Recognition of a helical face on a Nitrospinota chemotaxis protein

A tyrosine lay amid the leucines, phenylalanines and polar side chains of a helical face on the target, a chemotaxis protein from a Nitrospinota bacterium. A 63-residue minibinder addressed this face with two helices. All structures and binding outcomes were computational predictions from modelled complexes, and none was measured experimentally.

Target sequence: MNRMISPDKLNSPLCSVGLLRGRLSFVMQAIQGRRQDNAAHFRVNPRELDDLLAKAQETFSNLLKASYILQTAMENIRSGEEDAFDIYLEDWAMSQTGEILNSVAGFFRELAAFSCDGLSFSPDLYEDGNQIIRQAMENGELT

Starting binder: MIDYKKIYEEAFEKYLDEFLKRFDKVAKGKGFSEEEIEERKKKITEKFREKGEKITERLLKEL

Modelled complex:
């Protein structure tokens, strides 16, 4: 009985996580830019702006964690290491990646509803982001 | 003003901590001694930090 994890099964989610990190970086920069503009015009930054930035940073950090997990799993497969824990690491990697992608989908729902100080986000950002998530979940057979 | 390096370093340390906790749980379930577990954790930590530094450098260049 072979538990087969092909490189394509891990590589596709790894690429998707990278694309999502870029979208989170854009969101973080857009929020910080608004905060800097408010400060430059002596306006107080609303709590909603700070709260969204913190959540974007947490989501970005979780995506980084997924990148580390997936890249480590791929390197273990390529090296052919015979560590007894490789099967458990692979299962853990796939489970963690799925959980992280679901949390990103939750964040995109918050982005879709967000409007503060003239900052809001285009549907192209979060609708395309959700497409990336769905494709990663399907290609990696994540739950 | 976003300190990406700090974010990357914190995310890696959290990843390593979670992996070591997962390893500890699995190894205890398989009946490894505490001595074997701690020796293996040291090797895992050393290897992960070496690989993690290279991965972090690569990811920072993508910004």

That tyrosine was target Y68. Each design was compared with the parent sequence, the best binder found up to that point. Replaced residues always belong to the binder, and their partners to the target.

The first design combined Y4→L and Y8→R in helix 1. Y4 had hydrogen-bonded to target S25 and Q29 and touched M28 and F60, while Y8 lay against F60 and L64. The modelled interaction got weaker. L4 kept only F60 and R8 only L64, suggesting that the tyrosines covered this partly polar patch better.

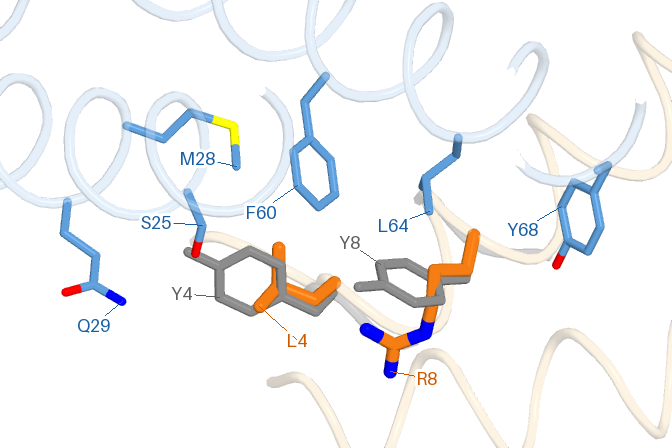
Y4→L and Y8→R near target S25, Q29, F60 and L64, with old side chains gray, new ones orange and target residues blue. These views use one predicted model apiece and draw its polar contacts as dashes; the description keeps to bonds found in a majority of the models.

Further along helix 1, A11→Y and F23→I altered residues resting on target S61 and L64, and on F85, respectively. Computed binding fell sharply, and no reliable arrangement of the complex emerged. Tyrosine may have been too bulky for the alanine's space, although F23→I could also have contributed.

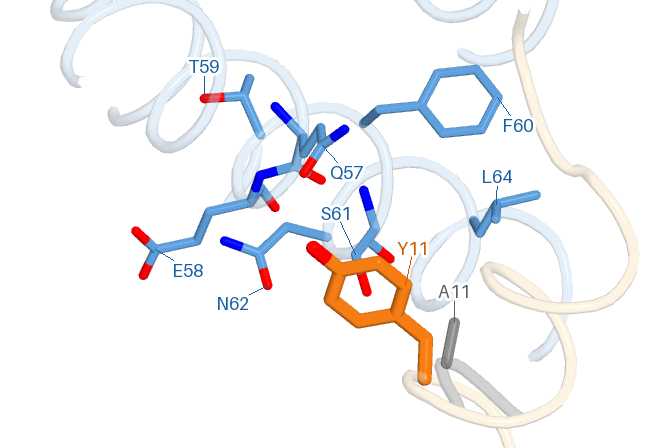
A11→Y, overlaid on the parent pose, near target F60, S61 and L64.

F12→Y and E18→R, also in helix 1, changed a contact with target Y68 and a salt bridge to K65. The pair was predicted to be damaging. Y12 stayed on Y68, while R18 hydrogen-bonded to Q96 but brought positive charge near K65, a plausible source of repulsion.

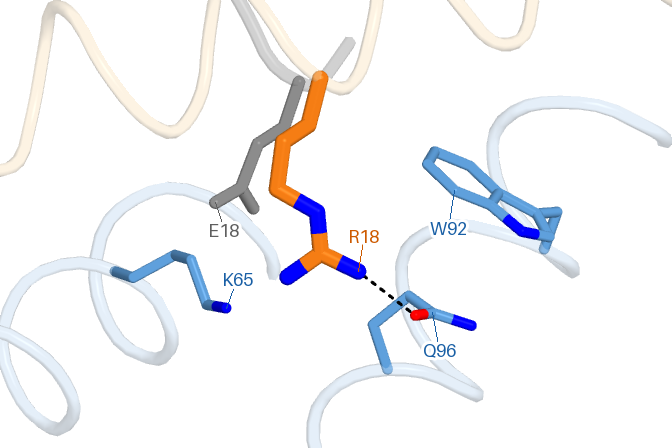
E18→R near target K65, W92 and Q96.

I7→M in helix 1 accompanied L59→K in helix 2, where the old residues touched target F60 and Y68, respectively. Computed binding went down. M7 additionally reached M28 and Q57, but K59 left Y68 for R21, probably an unfavorable meeting of like charges.

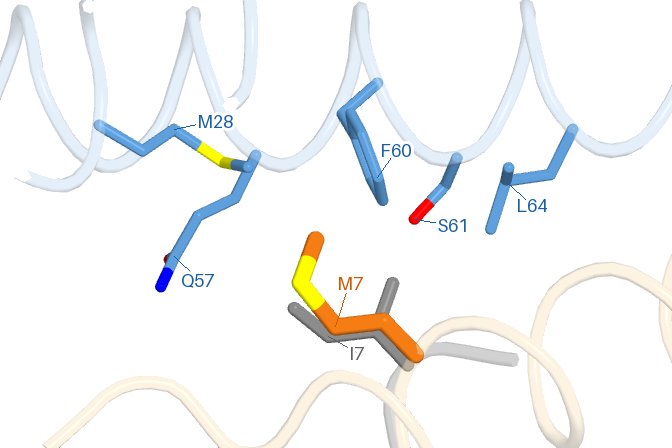
I7→M near target M28, Q57 and F60.

Y15→R and E18→D changed the middle of helix 1. Y15 had touched target K65, Y68 and I69 and hydrogen-bonded to T72, while E18 paired with K65. The modelled interaction became much weaker, leaving the binder's placement uncertain. Exchanging a ring for a positive charge beside K65 may have been costly, as may shortening the acid.

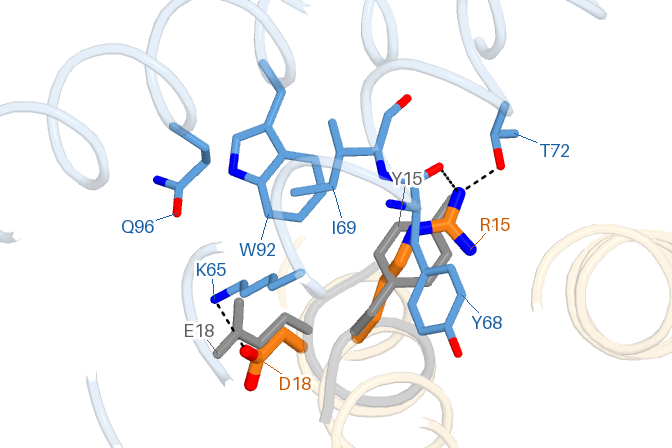
Y15→R and E18→D near target K65, Y68, I69 and T72.

F19→Y in helix 1 was paired with K51→Y in helix 2. F19 had rested on target L89 and W92, whereas K51 only grazed E75 and N76. The combination was predicted to be advantageous and became the parent sequence. Y19 preserved its packing, and Y51 lay across T72, E75 and N76, hydrogen-bonding to N76. The broad ring probably covered surface that lysine had left unused.

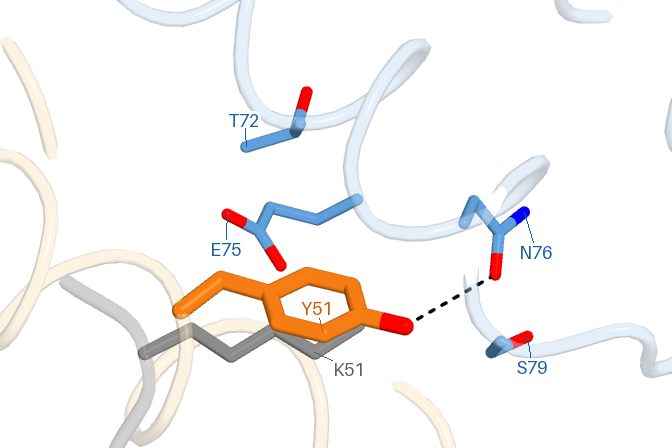
K51→Y near target T72, E75 and N76.

Y51→K and I55→K then altered that helix 2 tyrosine and an isoleucine touching target Y68, Q71 and T72. Computed binding dropped steeply. Both lysines formed salt bridges with E75, but of the former packing only K55's contact with Y68 remained. Charge pairing apparently could not substitute for close surface contact.

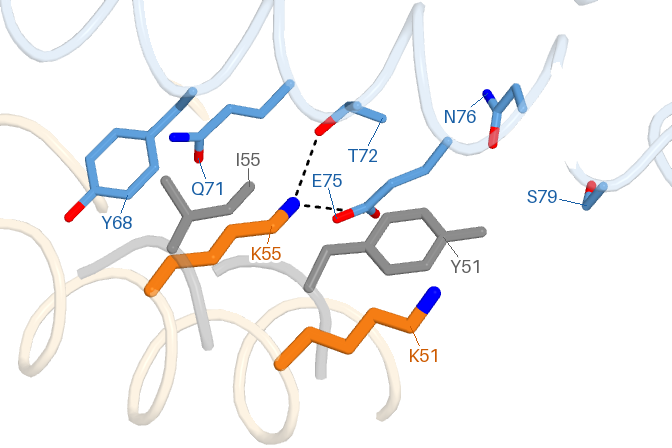
I55→K and Y51→K near target Y68, Q71, T72 and E75.

E18→D and I55→V shortened a side chain in each helix. E18 had contacted target K65 and W92, and I55 had spanned Y68, Q71 and T72. The change was predicted to be severely damaging. D18 kept both partners, but V55 no longer reached T72, and binder Y51 and K54 lost their bonds to N76 and E75. Helix 2 may have been seated less well.

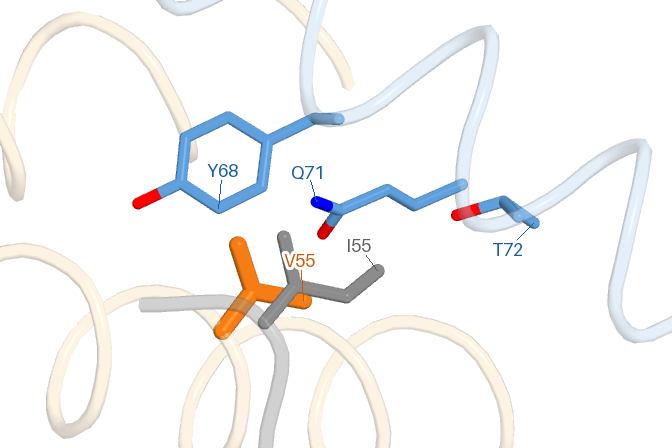
I55→V near target Y68, Q71 and T72.

F12→Y in helix 1 was next combined with L59→N in helix 2. Both old residues touched target Y68, and L59 also met S67. The modelled interaction weakened greatly. Y12 retained Y68, while N59 merely brushed Q71, suggesting that packing had been surrendered without a compensating polar bond.

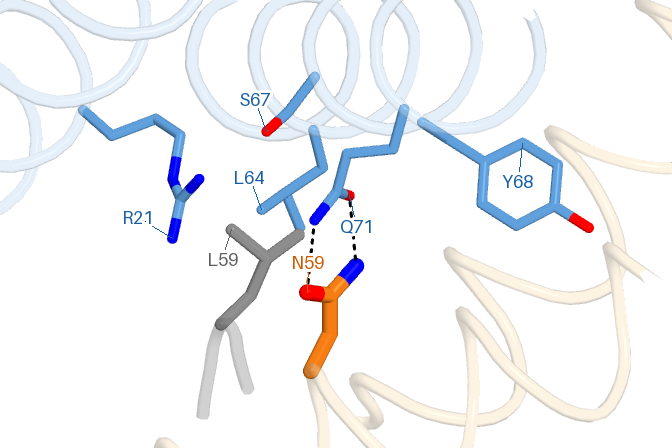
L59→N near target S67, Y68 and Q71.

Y19→H changed the helix 1 ring on target L89 and W92, and F48→M a helix 2 residue scarcely reaching T72. Computed binding declined. H19 kept its partners and added F85, and M48 packed against T72 and F85. Some neighboring contacts disappeared, but no clear explanation emerged.

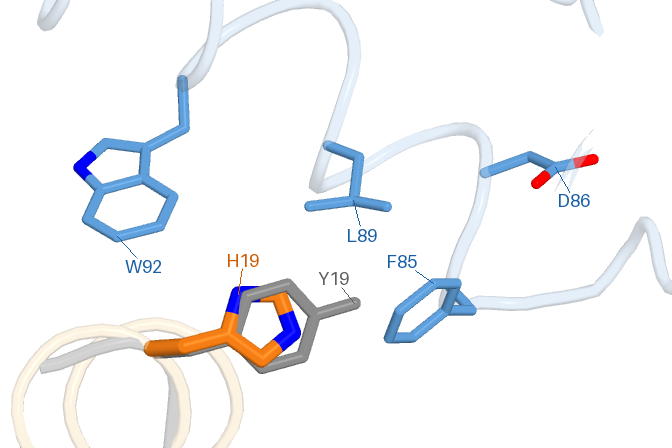
Y19→H near target F85, L89 and W92.

Y15→F and R22→L made helix 1 less polar. Y15 then touched target K65, Y68, I69 and W92, and R22 lay on L89 and W92. The modelled interaction got stronger, and both replacements entered the parent sequence. F15 sat among Y68, I69, T72 and W92, while L22 retained W92. Shedding a hydroxyl and a charge probably made this nonpolar region easier to bury.

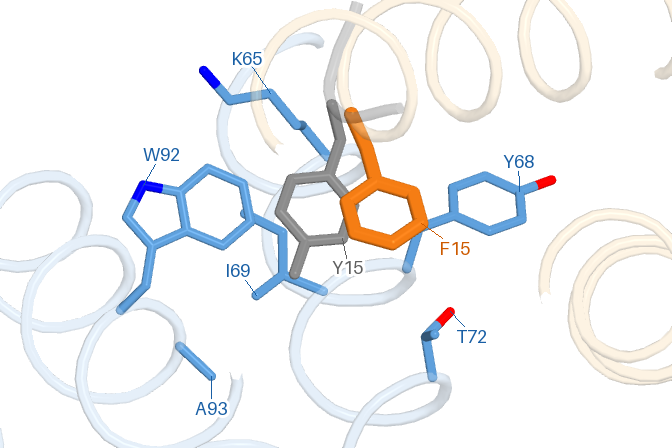
Y15→F near target Y68, I69, T72 and W92.

A11→T in helix 1 and L59→S in helix 2 affected residues touching target Y68, with A11 also on L64. They were predicted to be damaging. T11 added K65, but S59 found no lasting partner, perhaps because serine was too short.

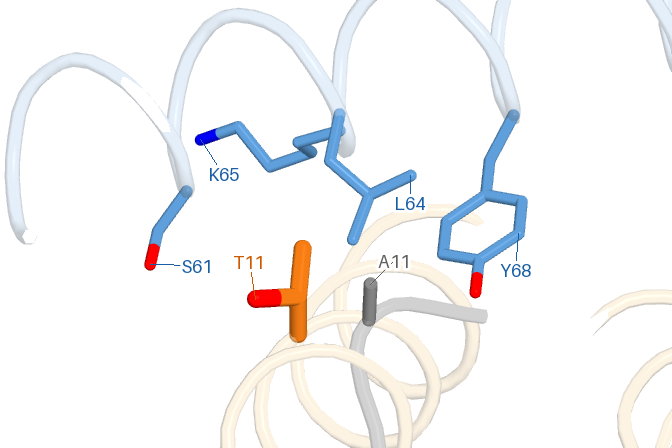
A11→T near target L64, K65 and Y68.

F32→L changed a loop residue on target F85, alongside Y51→K, where the helix 2 ring covered E75 and N76. Computed binding went down. L32 lost steady contact, and K51 formed a salt bridge with E75 but left N76. Either loss of aromatic packing could have been responsible.

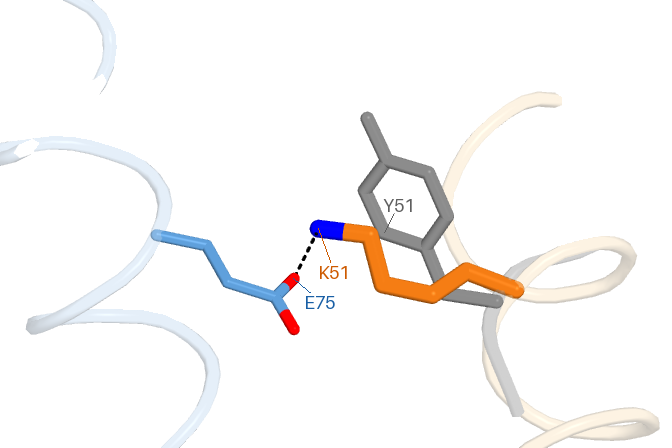
Y51→K near target E75, with the old binder overlaid on the new pose.

A11→S and F32→M revisited the helix 1 contact with target L64 and Y68 and the loop contact with F85. The pair was predicted to be tolerated, leaving binding about level, and was not carried forward. S11 added a hydrogen bond to the S61 backbone, and M32 stayed on F85. Both apparently preserved the existing fit.

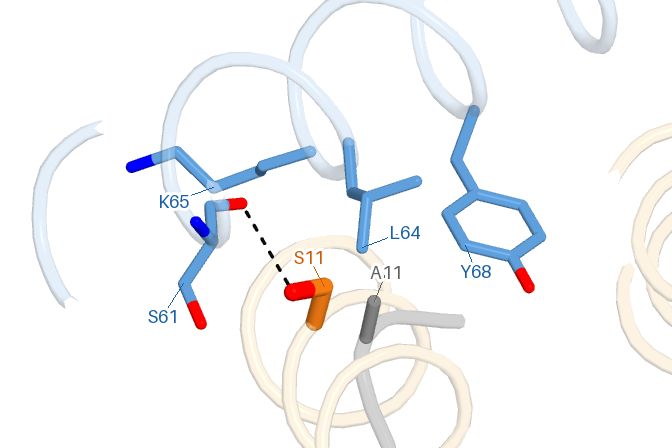
A11→S near target S61, L64 and Y68.

F48→E and L59→E introduced acids into helix 2, where F48 now touched target T72 and L89, and L59 touched Y68. Computed binding went up, making this the parent sequence. E48 hydrogen-bonded to T72 and N76, while E59 formed a salt bridge with R21 and hydrogen bonds to S67 and Q71. Glutamate seemed to offer a combination of reach and charge that lysine, asparagine and serine had lacked at position 59.

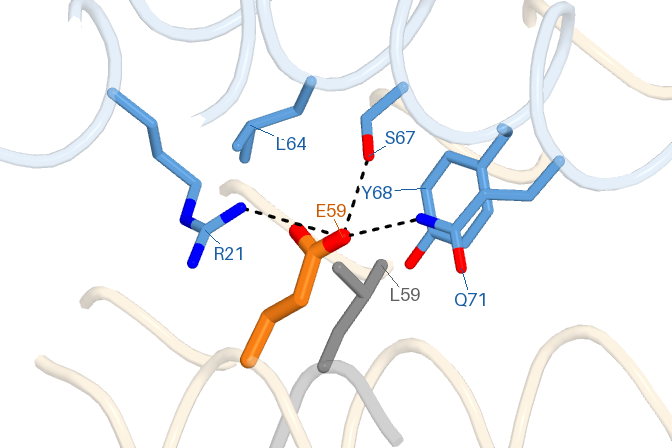
L59→E near target R21, S67 and Q71.

F15→L and Y51→K removed a ring from each helix. F15 had contacted target Y68, I69, T72 and W92, and Y51 now lay on Q71 and E75. The modelled interaction got weaker. L15 exchanged T72 for K65, and K51 made only glancing contacts, again suggesting the value of aromatic coverage.

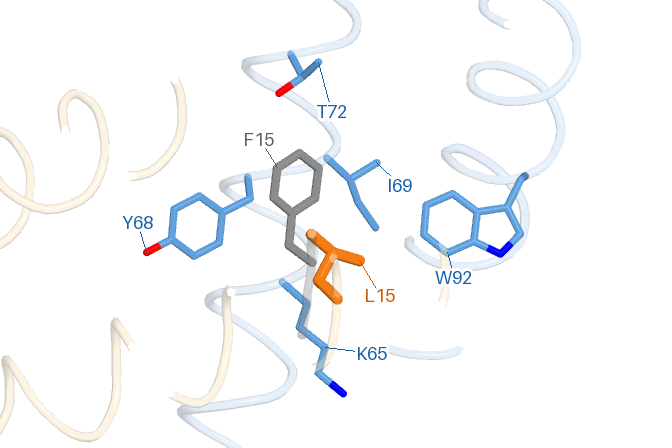
F15→L near target K65, Y68, I69, T72 and W92.

E18→Y and E48→Q neutralized an acid in each helix, one paired with target K65, the other bonded to T72 and N76. Together they were predicted to be damaging. Y18 moved to W92 and Q96, hydrogen-bonding to the latter, and Q48 kept only T72. These contacts apparently did not repay the lost salt bridge and N76 bond.

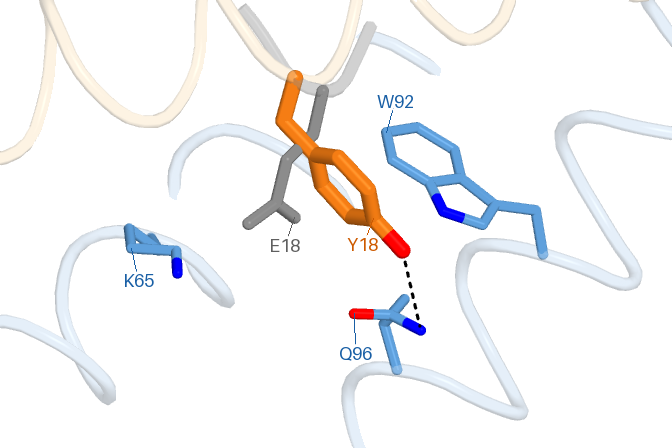
E18→Y near target K65, W92 and Q96.

The best design carried Y15→F, F19→Y, R22→L, F48→E, K51→Y and L59→E. Its interface was modelled with confidence, and its predicted binding was far stronger than at the start. Because replacements came in pairs, their individual contributions remained unresolved.

Final binder: MIDYKKIYEEAFEKFLDEYLKLFDKVAKGKGFSEEEIEERKKKITEKEREYGEKITERELKEL

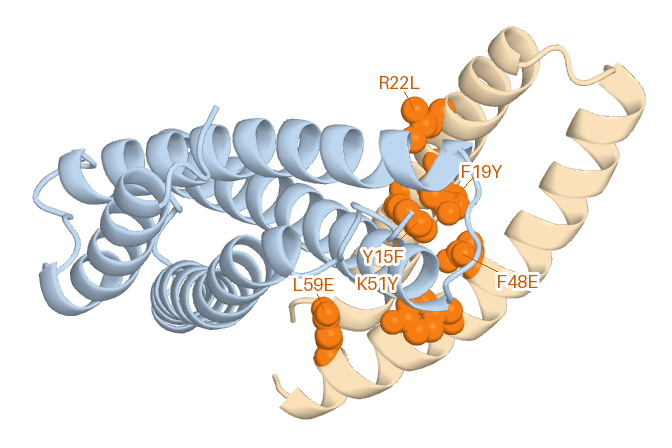
The final complex, with the target pale blue, the binder pale orange and side chains differing from the start as orange spheres.

The predictions favored a largely nonpolar core from target F60 through Y68 to F85 and W92. The binder covered it with rings at positions 4, 8, 12, 15, 19 and 23, leucine at 22, isoleucine at 55 and a small residue at 11, while Y51 lay over target Q71 and E75. At the polar margins they favored glutamate: binder E18 for target K65, E48 for T72 and N76, and E59 for R21, S67 and Q71. They disfavored designs with bulk at binder position 11, positive charges facing target K65 or R21, shortened side chains at 55 or 59, or lysines that traded packing for a salt bridge to target E75.